Mutating a minibinder against the reductase component of p-hydroxyphenylacetate 3-hydroxylase

The target is the reductase component of p-hydroxyphenylacetate 3-hydroxylase from Alphaproteobacteria.

Target sequence: MSFDSEKYRQALGRFATGVTIVTGLTAEDQPVGVTVNAFASVSLDPPLVLICLANDTGSLEAFTKGDRFAVNILENNQRELSESFAGPRDHKFKNQPYEKWDSDCPILPGCLVNLECTRINVMEGGDHVIVLGRVDRIERAADGQPLLYFKSAYGRLGDD

Starting binder: GISAADLFNALGPSSPYDFRDAFFAIIRAALEQIDEEGEYDFSMSFDYRDENGEIQSFRSRFRAQK

In silico complex, binder last:
């Protein structure tokens, strides 16, 4: 045991992030989604991003086996949406309309940015998988502020 | 209730993405009036004039589960 897992988690929490909901489809074409803050841009040309999903994610196969997924980067007033897609929950899409672009992967409303992606690769990362995606379509809000995550709590940008 | 056509006419097409957000409001209102559980499809389509003065079409599909 190299160090305490709580100490490690707290250290990593000092790295402020945005918040996303990654969305996809099961093999039966049913919508899935899960709140993720482990998102990074990888490349500009080609346009690549990655997400990291815990191995025990309930809808994991939608992202490791499905052809397409979407990344929905949340706007600062979307904390409730983030919470509703966090963890293993039933009926995440009940009374939650979404748009469909070139695929049927859910594109969630009110987001700061939506990315529609093609899955390029899946890599092992200890207790997570890393899913690399090529960004095929982007839409962004004309204005808005990000929902942030810092020290295991939601936050927002300051005014100054 | 409010139909998609009514909202489209009231707001006018100043930006397709502004109208997209308004359409989500219509869908949410429609879902509140629906009692039966199920999956519902919605669509929106209109033409608009872009920054360059060119006529463009906005078309999109939406899905919701009650």
């Amino acid at each position: 045991m190299s160090f305490d897992s709580e100490k490690y988690r707290q250290a990593l929490g000092r790295f402020a992030t945005g918040v996303t909901i990654v969305t996809g489809l099961t093999a039966e074409d049913q919508p899935v989604g899960v709140t993720v803050n482990a998102f990074a841009s990888v490349s500009l040309d080609p346009p690549l991003v990655l997400i990291c999903l815990a191995n025990d994610t309930g809808s994991l196969e939608a992202f490791t086996k499905g052809d397409r997924f979407a990344v929905n980067i949340l706007e600062n007033n979307q904390r409730e949406l983030s919470e509703s897609f966090a963890g293993p929950r039933d009926h995440k899409f009940k009374n939650q309309p979404y748009e469909k672009w070139d695929s049927d992967c859910p594109i969630l409303p009110g987001c700061l940015v939506n990315l529609e992606c093609t899955r390029i690769n899946v890599m092992e990362g200890g207790d997570h998988v890393i899913v690399l995606g090529r960004v095929d379509r982007i839409e962004r809000a004309a204005d808005g502020q990000p929902l942030l995550y810092f020290k295991s709590a939601y936050g927002r940008l300051g005014d100054d | 209730g409010i139909s998609a056509a009514d909202l489209f006419n009231a707001l006018g097409p100043s930006s397709p993405y502004d109208f997209r957000d308004a359409f989500f409001a219509i869908i949410r209102a429609a879902l509140e009036q629906i009692d039966e559980e199920g999956e519902y499809d919605f669509s929106m389509s209109f033409d608009y004039r872009d920054e360059n003065g060119e006529i463009q079409s906005f078309r999109s599909r939406f899905r919701a589960q009650k």

Nothing here is measured in a lab: every structure and every outcome is a computer prediction.

The starting binder is our template, and the first design changes its second strand with A64F and Q65S. A64 rests on the target's P97, while Q65 lies against target F93 and pairs backbones with target N95. For this binder, predicted association is strongly disfavored relative to the template, and it has no reliable placement on the target. Phenylalanine may crowd the proline, or serine may leave F93 uncovered.

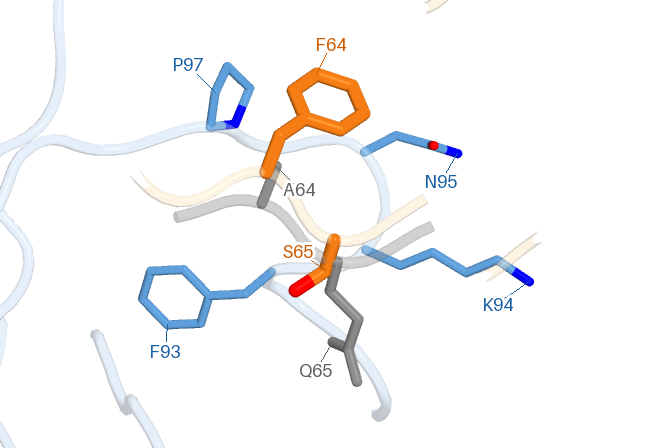
A64F and Q65S near target F93, N95 and P97, with old side chains gray, new ones orange and target residues blue. Dashes in these pictures mark polar contacts in a single prediction; the description keeps to bonds found in a majority of the models.

Next come R20M, A29E, I34A and E51P. Only R20, on the second helix, has a steady contact, a salt bridge to target E99. When these are introduced, the modelled complex is much weaker and its geometry uncertain. Methionine cannot replace that charge pair, though the other mutations could also disturb the fold.

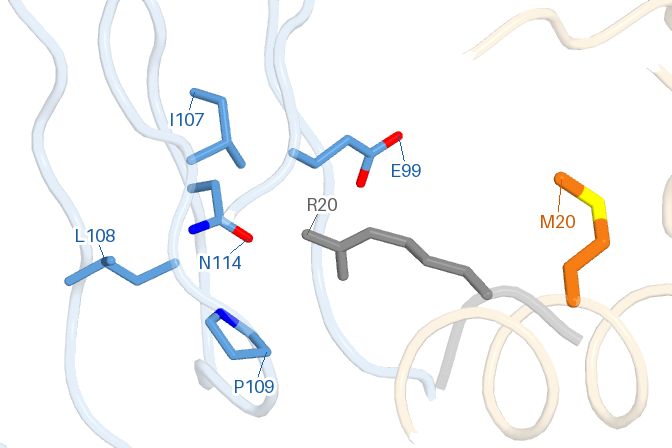
R20M, laid onto the template's pose, near target E99, I107 and P109.

Another design combines R20S, L31F, S60T and R61K. R20 and S60 both bind target E99, and L31 grazes P97. R61 pairs backbones with target K100, hydrogen-bonds to W101's backbone and bridges to D104. Against the template, this set likely loses heavily on binding, with no dependable pose. The strand substitutions are conservative, so the missing R20 charge is a reasonable suspect.

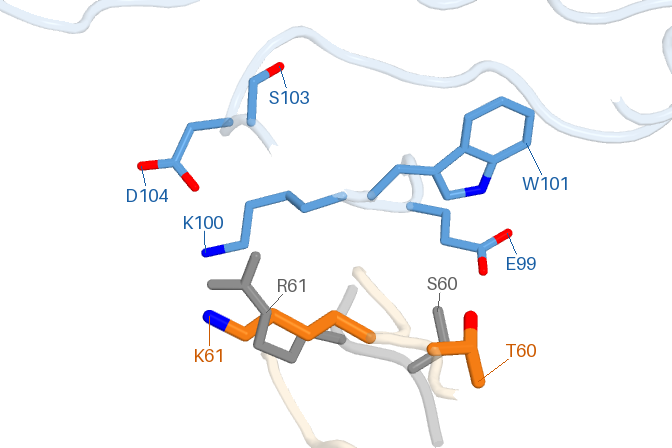
R61K and S60T, laid onto the template's pose, near target E99, K100, W101 and D104.

R20S now appears with F62M and A64M. R20 and F62 lean on target E99, and A64 on P97. Under these mutations, predicted binding is far worse, and the binder finds no clear seat. Every replacement of R20 so far has fared badly, which suggests its charge matters, although it never changes alone.

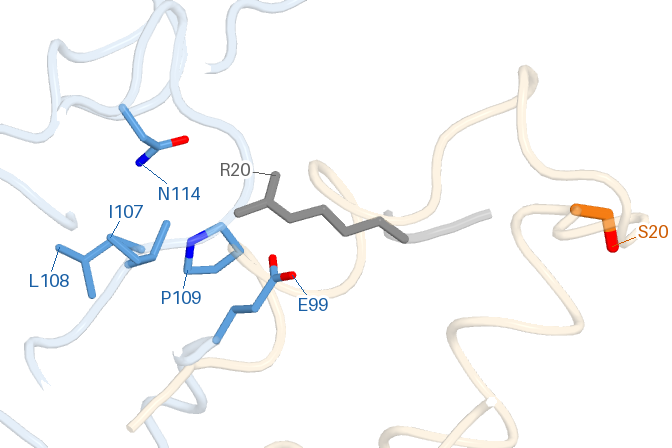
R20S, laid onto the template's pose, near target E99, I107 and P109.

F24H and F62W change a pair of aromatics. F24 covers target P97, Y98, E99 and P109, while F62 touches E99. Taken together, they appear to disfavor binding strongly in the prediction, which leaves the pose unresolved. Without trustworthy contacts, we cannot say whether either new ring fits poorly.

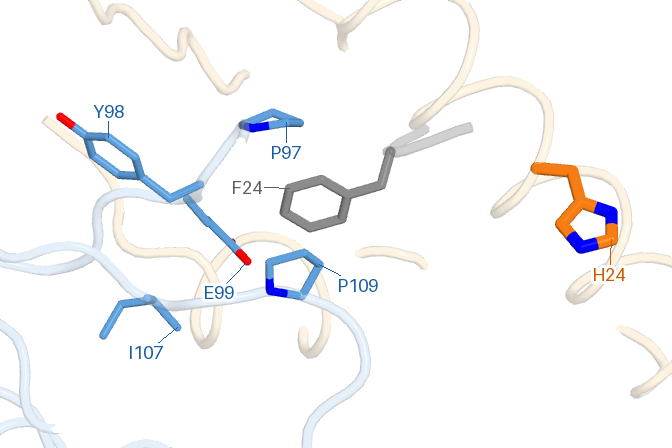
F24H, laid onto the template's pose, near target P97, Y98, E99 and P109.

Then come Y17L, R28K, L31F and F58Y. Y17 hydrogen-bonds to target E139, R28 lies on P97, and L31 and F58 brush P97 and E99 respectively. The computed binding outcome, compared with the template, is a large loss, with no convincing arrangement. Leucine gives up the hydrogen bond, but any of the mutations could contribute.

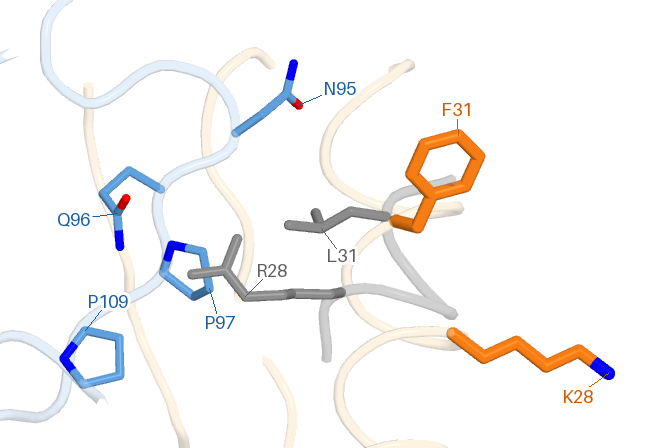
R28K and L31F, laid onto the template's pose, near target N95, Q96 and P97.

Y17R and K66N replace the tyrosine beside target E139 and a terminal lysine that skims K94 and N95. For the binder carrying them, predicted association is heavily disfavored, and its position is uncertain. Arginine could in principle pair with E139, but a nearby opposite charge does not guarantee a usable geometry.

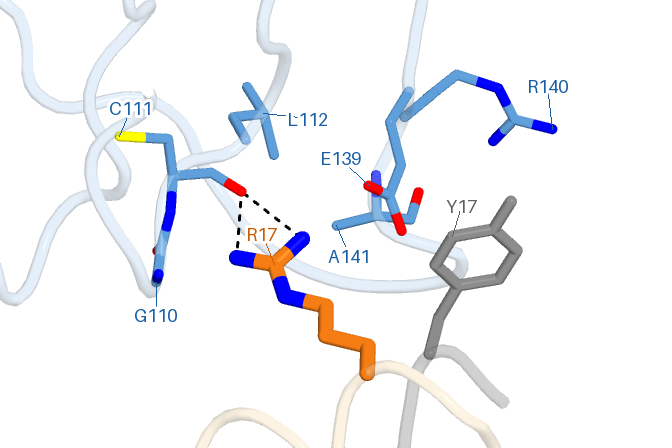
Y17R near target E139, R140 and A141.

The following design carries Y17Q, R61I, Q65E and K66A. The old residues meet target E139, the K100, W101 and D104 group, F93 and N95, and, faintly, K94. When these mutations go in, the predicted complex is far weaker and poorly defined. Isoleucine suits a strand but cannot form a salt bridge with D104, which is one possible cost.

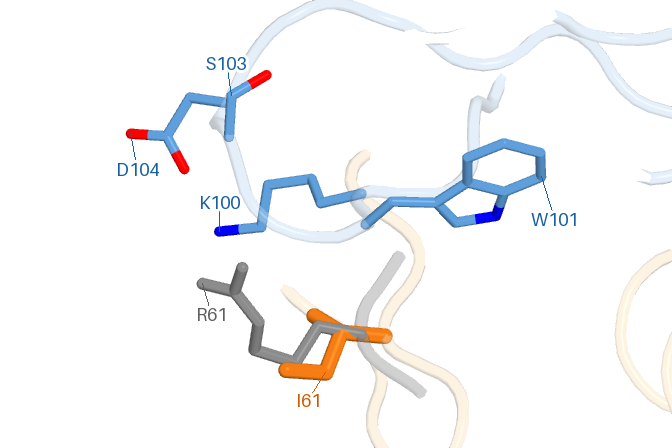
R61I near target K100, W101 and D104.

R63N is paired with K66N. R63 lies on target Y98 and pairs with its backbone, but brings a positive charge close to K100. K66 only skims the target. Against the template, the pair likely loses badly on binding, and no pose stands out. Asparagine removes the repulsion but tends to be a poor strand former, which might loosen the pairing.

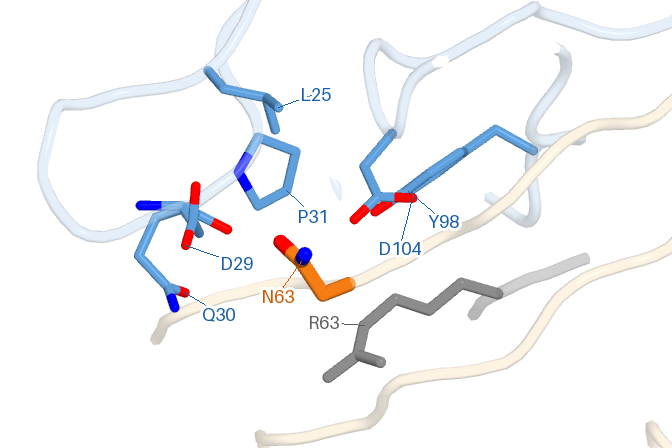
R63N, laid onto the template's pose, near target Q30, P31 and Y98.

I27F and F62L alter residues that sit against target P97 and E99, respectively. Under this swap, modelled binding is much worse, with no settled docking. A ring may be too bulky at 27, or leucine may fill the space at 62 poorly.

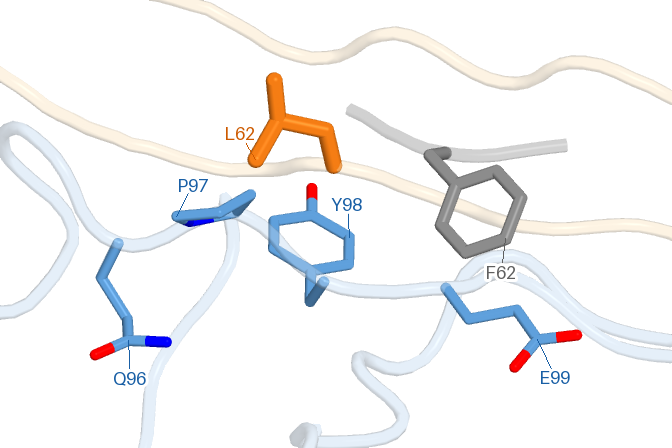
F62L, laid onto the template's pose, near target P97, Y98 and E99.

In S14K, Y17N, R28K and R59N, only Y17 and R28 start with steady contacts, to target E139 and P97. As a group, the mutations appear to disfavor predicted binding sharply, again without a credible pose. So many different changes having this effect suggests that the starting interface is marginal, making individual blame risky.

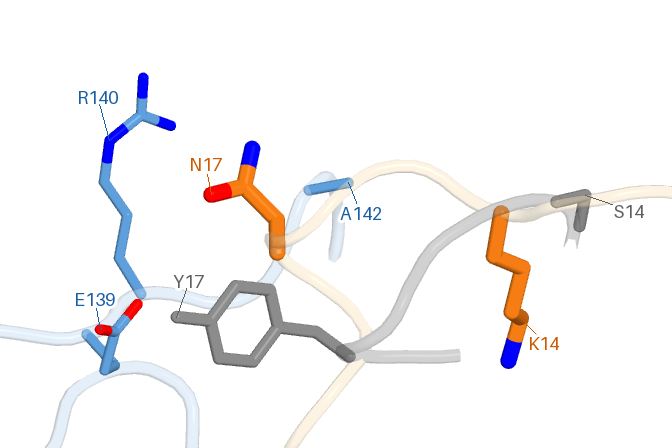
S14K and Y17N, laid onto the template's pose, near target E139 and R140.

F24H and F62W return, now with A4P in the first helix. A4 has no lasting target contact, F24 spans P97, Y98, E99 and P109, and F62 touches E99. The predicted binding outcome is a gain, and this design becomes the template. H24 keeps P97 and P109, while the broad W62 ring covers the whole patch F24 used to hold. Binder R20 adds a hydrogen bond to target N114. Tryptophan seems well suited to this surface, yet the same pair did far worse without A4P. Proline therefore makes the difference in this background, and since it has no steady contact either, the contacts do not explain why.

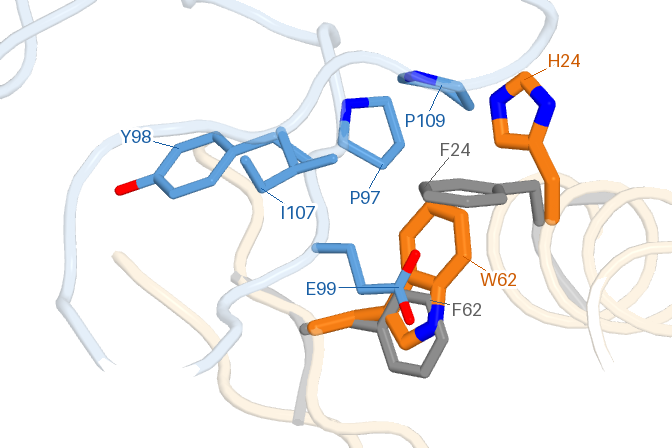
F24H and F62W near target P97, Y98, E99 and P109.

On this template we try D21N and F58R. D21 grazes target G110, and F58 now has no consistent partner. For the binder carrying both, predicted association is favored, so they carry forward. N21 still only grazes G110, but R58 forms salt bridges with target E99 and E139, despite the nearby positive R137. Binder R20 also reaches E139, while binder D41 loses its bridge to K100. Better charge matching with the glutamates is the likely reason, though neither mutation is tested alone.

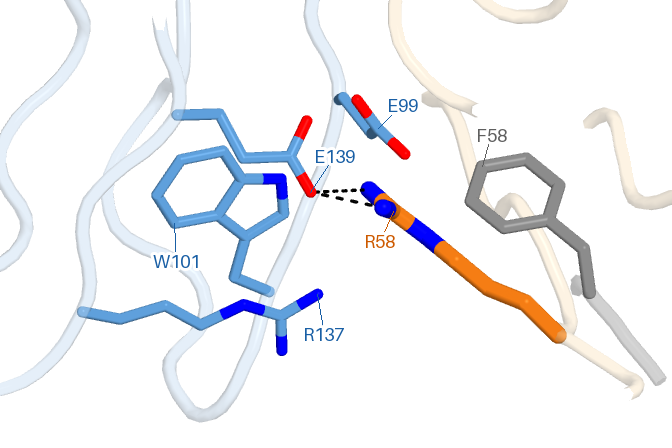
F58R near target E99, R137 and E139.

A5E and R63S follow. A5 makes no regular contact, and R63 still pairs with target Y98 close to K100. When they are introduced, the modelled complex is about as tight as before, and the template stays. S63 keeps the Y98 contacts and hydrogen-bonds to K100. Binder D41 and R61 gain salt bridges to target K100 and D104, while binder E37 loses one to K94. These changes may roughly cancel.

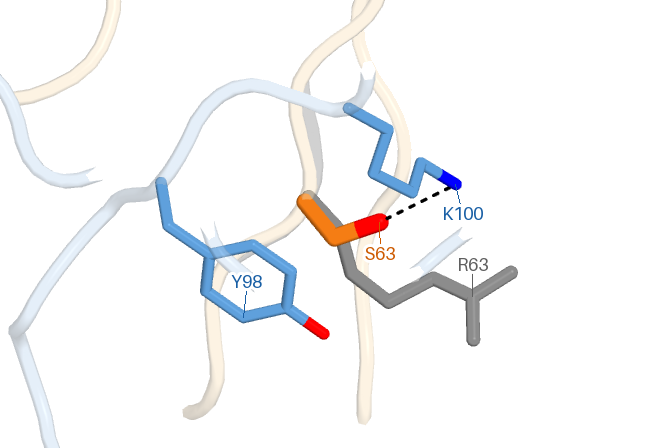
R63S beside target Y98 and K100, in the design with A5E.

R63S is next combined with R28K and A30F. R63 sits on target Y98, R28 now only brushes P97, and A30 has no steady partner. Against the template, the set likely ties on binding and is not kept. K28 and F30 add no contacts, while the S63 hydrogen bond and the salt bridge exchanges recur. Serine seems tolerated, with no clear benefit in either setting.

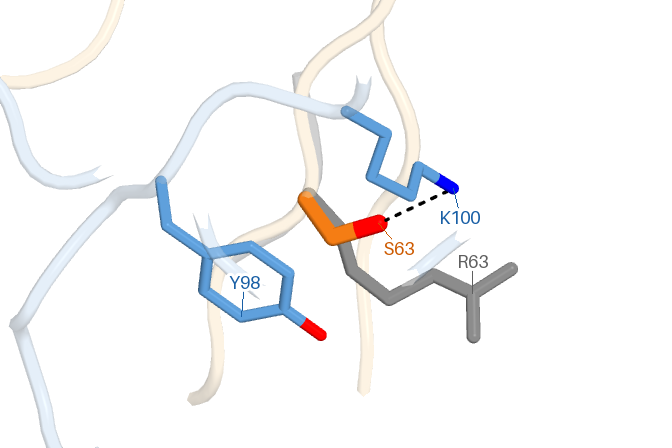
R63S beside target Y98 and K100, in the design with R28K and A30F.

Another design joins R63S to Y17V, H24N and F46Y. Here Y17 lies against target R140 and A141 and hydrogen-bonds to C111's backbone. H24 touches P97 and P109, R63 pairs with Y98, and F46 has no stable contact. Under these mutations, predicted binding is better, and all are kept. V17 retains A141, N24 retains P109, S63 again bonds to K100, and Y46 adds no contact. Binder R20 gives up N114 and settles against P109, while binder N21 and R28 gain hydrogen bonds to the backbones of G110 and N95. Smaller side chains may let the helix reseat, though no single mutation can take the credit.

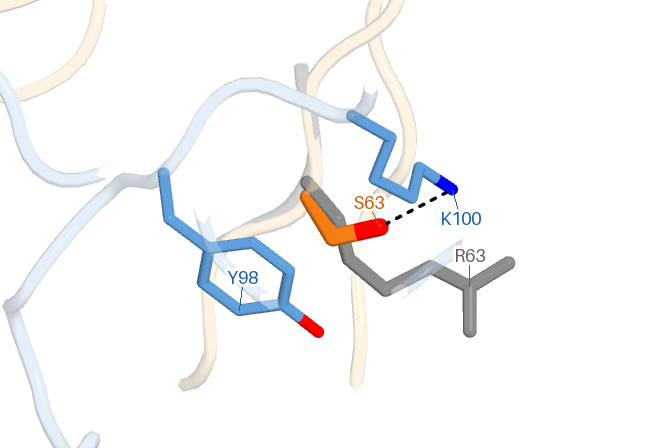
R63S beside target Y98 and K100, in the design with Y17V, H24N and F46Y.

That last design is the best overall, with a confidently modelled interface and far better predicted binding than the start. It carries A4P, Y17V, D21N, F24N, F46Y, F58R, F62W and R63S.

Final binder: GISPADLFNALGPSSPVDFRNAFNAIIRAALEQIDEEGEYDFSMSYDYRDENGEIQSRRSRWSAQK

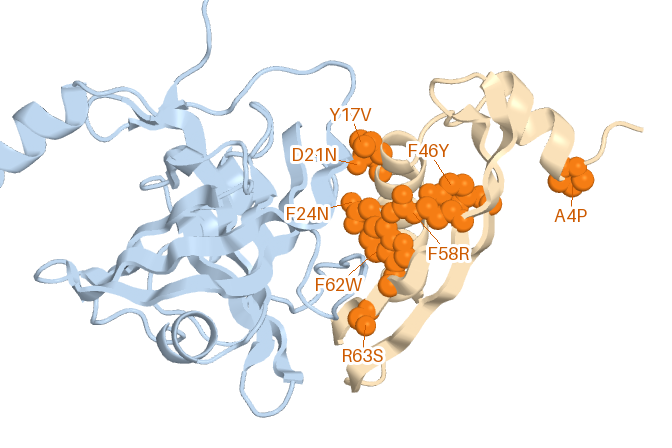
The final complex, with the target pale blue, the binder pale orange and side chains that differ from the start as orange spheres.

The predictions favor a binder strand that pairs backbones with target N95, Y98 and K100 through positions 61, 63 and 65. They favor tryptophan at 62 over the P97 to P109 patch, with I27 and a small A64 against P97. Arginines at 20 and 58 meet target E99 and E139, S60 supports them at E99, and R61 and D41 match target D104 and K100. Along the helix, a compact V17 meets A141 and N24 meets P109, while N21 and R28 bond to the target's backbone. Serine suffices at 63, and proline at 4 matters despite having no steady contact.

The predictions argue against removing the charge at 20, adding bulk at 27 or 64, or putting leucine or methionine at 62. Each warning comes from combined mutations on a seemingly fragile starting interface, so treat them as tendencies.